# Substitutions in a minibinder against a Legionella DUF1330 protein

The target is a DUF1330 domain-containing protein from Legionella, or possibly a single domain of it.

Target sequence: MQLIELFLPVYDNNNKKIPADLFKQTYDELIDEFGGLTAYTRAPMQGFWQKENDKVVKDELIIYEVMDDHFSSKWWHNYRTCLETRFKQERLIIRTHAIKLL

The site is mostly helical. It combines an acidic stretch with a neighbouring surface of aromatic and polar side chains, and the design facing it is a 91-residue minibinder.

Starting binder sequence: SLSPEERARAYKMRKEIMEKLRENLSEKGREEFQDLRDEYAERPPKNFMGFLYDLAKLGEKNAKVVKKAMADVFAKYSEKEVKNFLKYVSQ

Co-folded model of the target and the binder:
């Protein structure tokens, strides 16, 4: 069984927020394919020691996490290509880890 | 549209059909199944009937396994559950 993590940007390359309906479409597709999904964010820390005096780097990510019990690298390659078009990314990161459920 | 519980049940039925296909297809049928699944990566379960149809069209042996897998799974569920499943996977 593989744990799959999809790293989705919150902002596009023009620093515009990516429409919420694209995340909902992806969420629904993954639920329908894998039966469940965990979603969480990695937001930048505002006001920490590295805040110079005026700017915050927009590096917020949404992470969709699914478990795939019939993993196919071809399937995930094809789905990643679909998502790269959808999110207008040249390279969307998808990580996989072998896991065992107790 | 289906409730979250109805979608979860439809997913379970889809998964059971997929397992019966993996168990009962010939070696050639399993290769065709995997190739079609990879092509359907951007077509989530709501197009599942199209996937089953395309698999069945590849040969009589595949068609027999698909029909039996559906019949065996549908026999385990109520008429309402089967109707909801068919609505969910035929979009």

On the target, the acidic stretch includes D28, E29, D32 and E33, followed by F34 and G35. The neighbouring surface comprises D69, H70, S72, K74, W75, N78, Y79 and C82.

All structures and binding effects here are computed, not measured, and may be mistaken. Each variant makes one substitution in the reference, the best design so far, which is initially the starting binder.

## Q to R at position 34

Binder Q34, in helix 2, hydrogen bonds to target S72. With R in its place, computed binding goes down sharply. The variant cannot be placed reliably on the target, so its contacts are unknown; the longer, charged side chain may fit poorly beside S72.

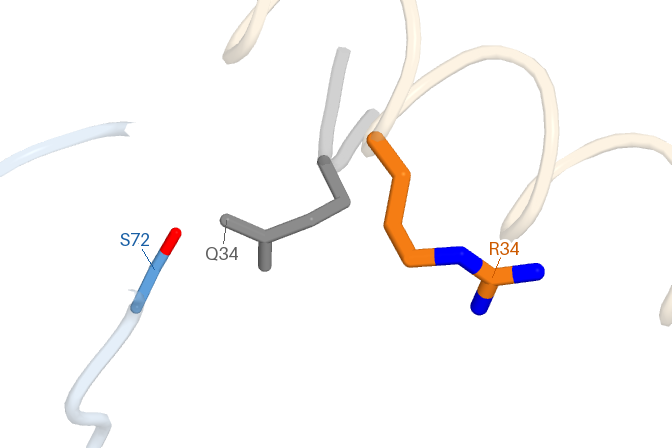
Q to R at position 34 near target S72, overlaid on the reference pose, with the old side chain gray, the new one orange and target residues blue. Dashes in these pictures mark polar contacts in a single prediction; the text counts only contacts that most of the models share.

## E to A at position 42

In helix 2, binder E42 only grazes target C82. The predicted effect of A is positive, and this variant becomes the reference. A42 rests against target N78, suggesting that a compact methyl group suits this spot better than a long acidic side chain.

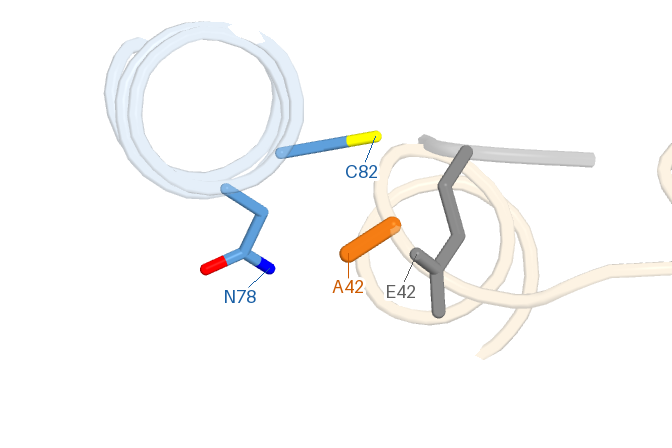
E to A at position 42, with target N78 and C82.

## R to L at position 22

Binder R22 lies in helix 1, against target H70. The L variant is a much poorer predicted binder. L22 still touches H70, and binder Q34 and R37 gain hydrogen bonds to target S72 and the H70 backbone, respectively, while binder A42 leaves target N78. These mixed changes do not readily explain so large a drop.

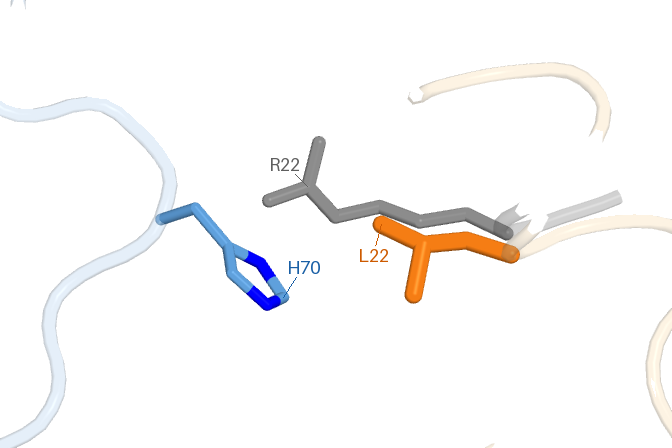
R to L at position 22, with target H70.

## D to E at position 38

From helix 2, binder D38 hydrogen bonds to target S72 and lies against K74 and W75, while its backbone bonds to N78. Lengthening it to E is expected to reduce affinity greatly. E38 keeps these contacts and binder Q34 gains a bond to S72, so the cause is not evident. The extra methylene may make the same interactions possible only with strain.

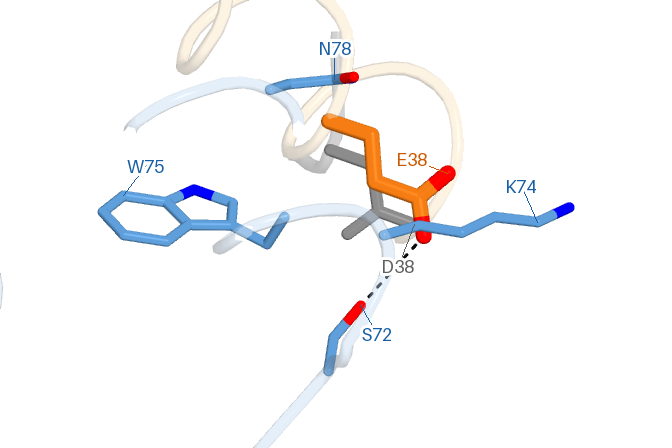
D to E at position 38, with target S72, K74, W75 and N78.

## Y to T at position 11

Binder Y11, in helix 1, covers target D32, F34 and G35 and hydrogen bonds to the F34 backbone. The T variant comes out far behind in the prediction. No dependable complex emerges, and a short, branched side chain probably cannot span the surface that the ring covers.

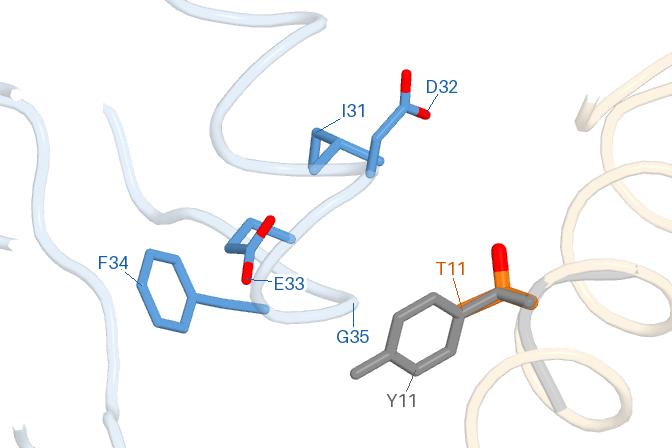
Y to T at position 11, overlaid on the reference pose, with target I31 through G35.

## A to I at position 42

The binder's recently introduced A42 contacts target N78. When it is enlarged to I, computed binding goes down, so A stays. I42 also meets N78, and binder Q34 gains a hydrogen bond to target S72. Since both E and I trail A, small size seems to matter more here than hydrophobic bulk.

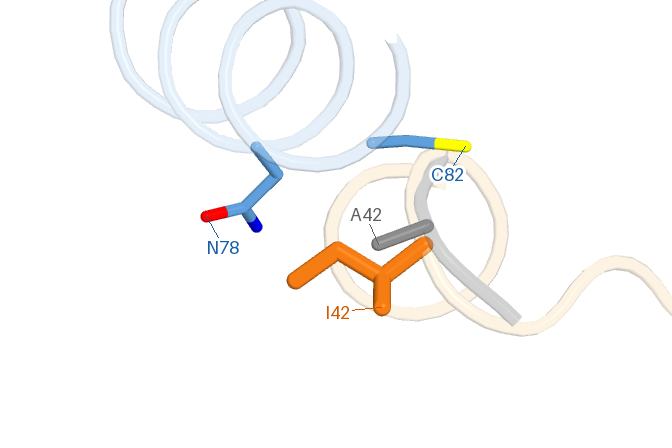
A to I at position 42, with target N78 and C82.

## Y to H at position 88

Binder Y88, in helix 5, leans on target D32 and hydrogen bonds to it. The H variant is a better predicted binder and becomes the reference, carrying A42 with it. H88 keeps the hydrogen bond without the packing. Binder R7 gains a salt bridge to target D28 and contact with I31, and binder R14 settles against target E33. The smaller ring may let helix 1 seat better on the acidic stretch.

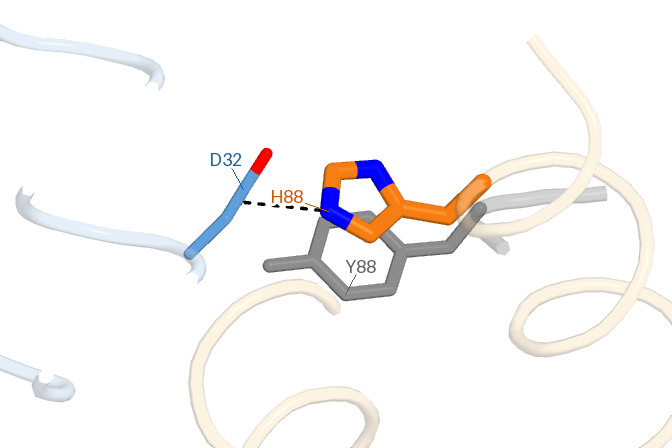
Y to H at position 88, with target D32.

## R to Q at position 37

In helix 2, binder R37 forms a salt bridge with target E33 and lies along W75. The predicted effect of Q is strongly negative, and the model finds no trustworthy bound arrangement. Q is polar but shorter and neutral, so losing the charge pair is a likely cause.

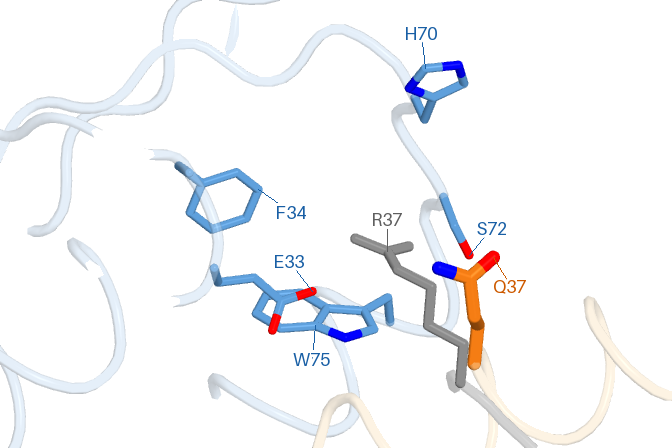
R to Q at position 37, overlaid on the reference pose, with target E33, F34, H70, S72 and W75.

## D to A at position 38

Binder D38 hydrogen bonds to target S72 and the W75 backbone, besides contacting K74, W75 and N78. Trimmed to A, it gives a poorer predicted binder, though the drop is smaller than with E. A38 retains the K74 contact and the backbone bond to N78 but loses S72 and W75. A new salt bridge from binder D35 to target K74 apparently does not make up for the short carboxylate's hydrogen bonds.

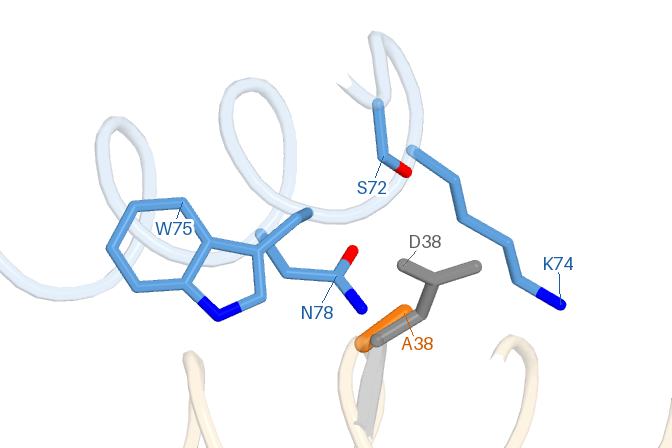
D to A at position 38, with target S72, K74, W75 and N78.

## R to A at position 7

Binder R7, in helix 1, forms salt bridges with target D28 and D32, bonds to the D28 backbone and touches I31. Replacing it with A is expected to reduce affinity. A7 has no persistent target contact; binder H88 also loses its bond to D32, and binder R14 its packing against target E33. R7 thus appears both to pair with the acids and to steady nearby interactions.

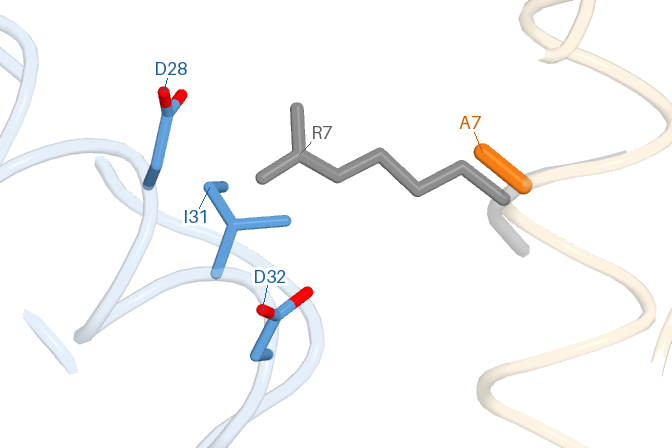
R to A at position 7, with target D28, I31 and D32.

## E to K at position 79

Binder E79, in helix 5, makes no lasting contact with the target. Reversing its charge with K leaves computed binding about the same, and the reference keeps E. K79 is likewise out of steady contact, which probably explains why the charge matters so little.

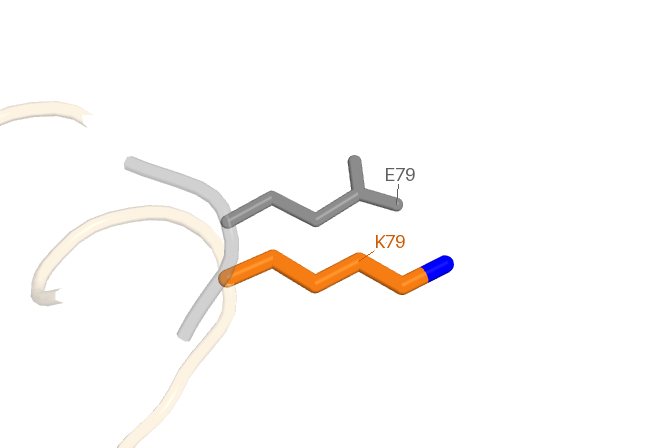
E to K at binder position 79, with no target residue near enough to draw.

## Y to F at position 11

In the current reference, binder Y11 sits over target F34 and G35 and hydrogen bonds to the F34 backbone. The F variant comes out roughly level in the prediction, and Y is retained. F11 loses the hydrogen bond but preserves the packing. Together with the T variant, this suggests that the ring matters more than the hydroxyl.

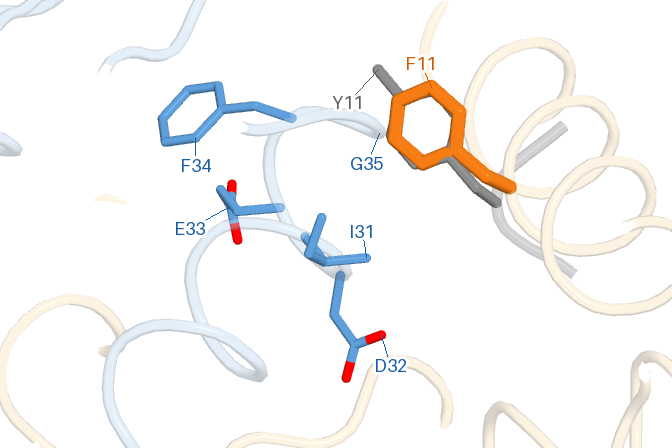
Y to F at position 11, with target I31 through G35.

## E to Y at position 39

Binder E39, in helix 2, only brushes target N78. With Y here, the predicted effect is negative. The ring makes equally marginal contact with N78, so the interface offers no clear explanation.

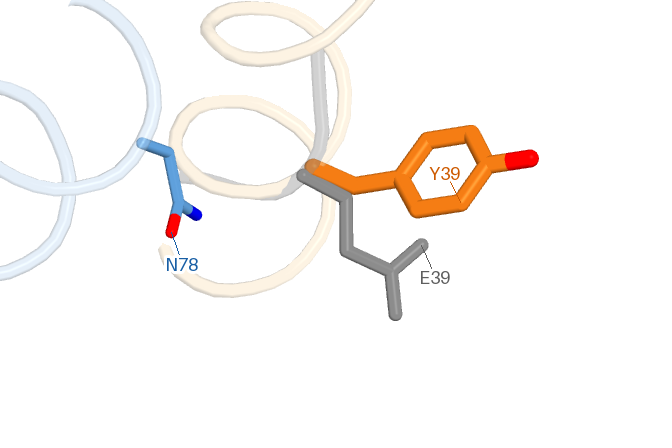
E to Y at position 39, with target N78.

## R to L at position 37

This substitution puts a hydrophobic side chain where binder R37 pairs with target E33 and flanks W75. Computed binding goes down steeply, and the variant's placement on the target is uncertain. As neither Q nor L can stand in for R, the position probably depends on positive charge, long reach or both.

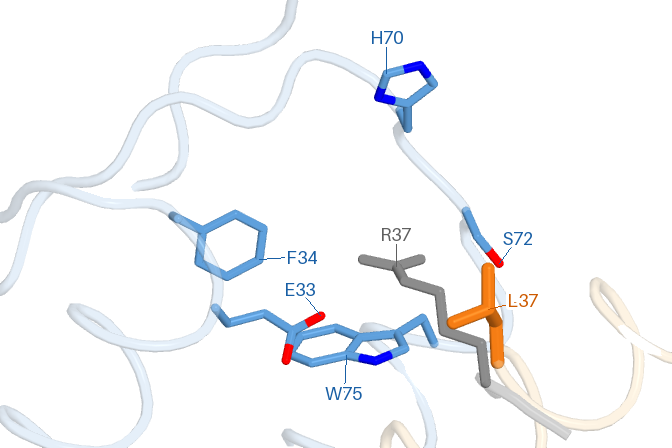
R to L at position 37, overlaid on the reference pose, with target E33, F34, H70, S72 and W75.

## E to I at position 39

Here a branched side chain replaces binder E39, at the fringe of target N78. The variant comes out behind in the prediction. I39 scarcely reaches N78, so contacts again leave the result unexplained. Both Y and I may be less suited than a charged, helix-friendly E to the edge of the interface.

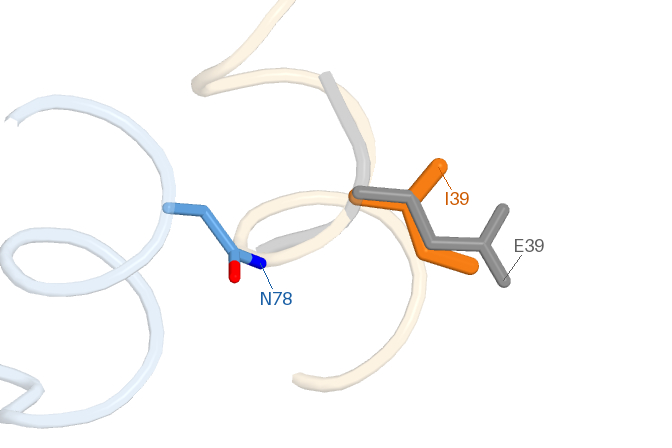
E to I at position 39, with target N78.

## R to G at position 22

Changing binder R22 to G removes the side chain that meets target H70. The result is a far poorer predicted binder. G22 makes no stable target contact, the binder shifts, and its R14 no longer nestles against target E33. G may also loosen helix 1, but the large drop with L suggests that the length or charged tip of R is important.

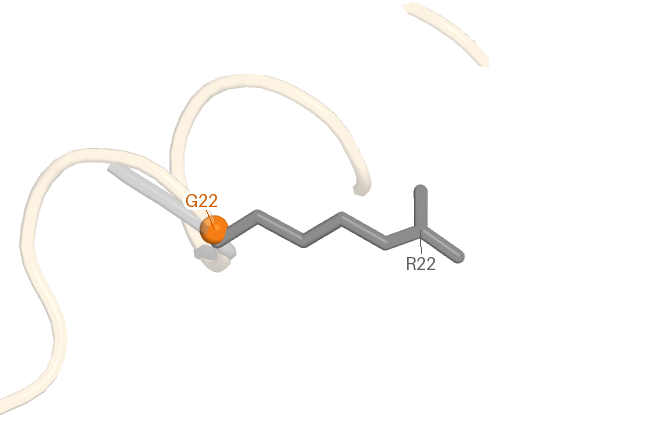
R to G at position 22, with the earlier binder overlaid on the new pose and no target residue near enough to draw.

## The final design

The best design combines E to A at position 42 with Y to H at position 88.

Final binder sequence: SLSPEERARAYKMRKEIMEKLRENLSEKGREEFQDLRDEYAARPPKNFMGFLYDLAKLGEKNAKVVKKAMADVFAKYSEKEVKNFLKHVSQ

It is a far better predicted binder than the starting design, and its interface is modelled with confidence. Helix 1 and H88 face the target's acidic stretch, while helix 2 lies across the surface around target W75 and N78.

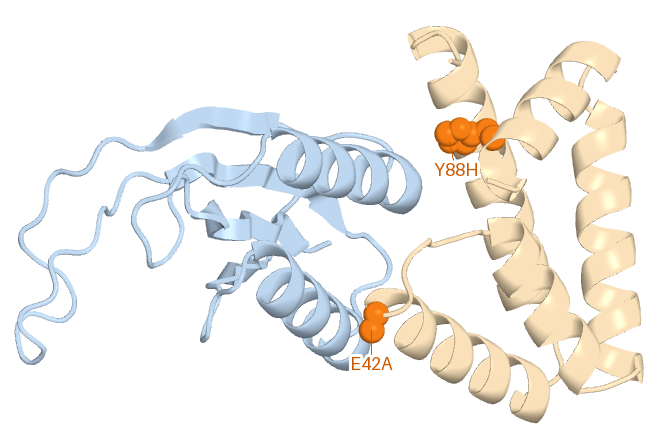
The final complex, with the target pale blue, the binder pale orange and the substituted side chains A42 and H88 as orange spheres.

## What the target wants from a binder

The predictions favor long, positive binder side chains opposite the target's acids, notably R7 at D28 and D32, and R37 at E33 beside W75. They also favor binder R22 against target H70, an aromatic Y or F at position 11 over target F34 and G35, and a short D at position 38 to bond with target S72 and the W75 backbone. Smaller residues are preferred at binder position 42, where A meets target N78, and at 88, where H bonds to target D32.

In the model, binder R14 and K15 add salt bridges to target E33 and D69, and binder A41, P44 and K46 cover the region around target Y79 and C82, although no variant tests these positions.

The predictions disfavor swapping binder R7, R22 or R37 for the neutral residues tried, losing the ring at position 11, lengthening or trimming D38, and adding bulk at 42. They also count against Y or I at 39. Extra positive charge is not favored for its own sake: K at binder position 79 changes little, and R at 34 is expected to reduce affinity greatly.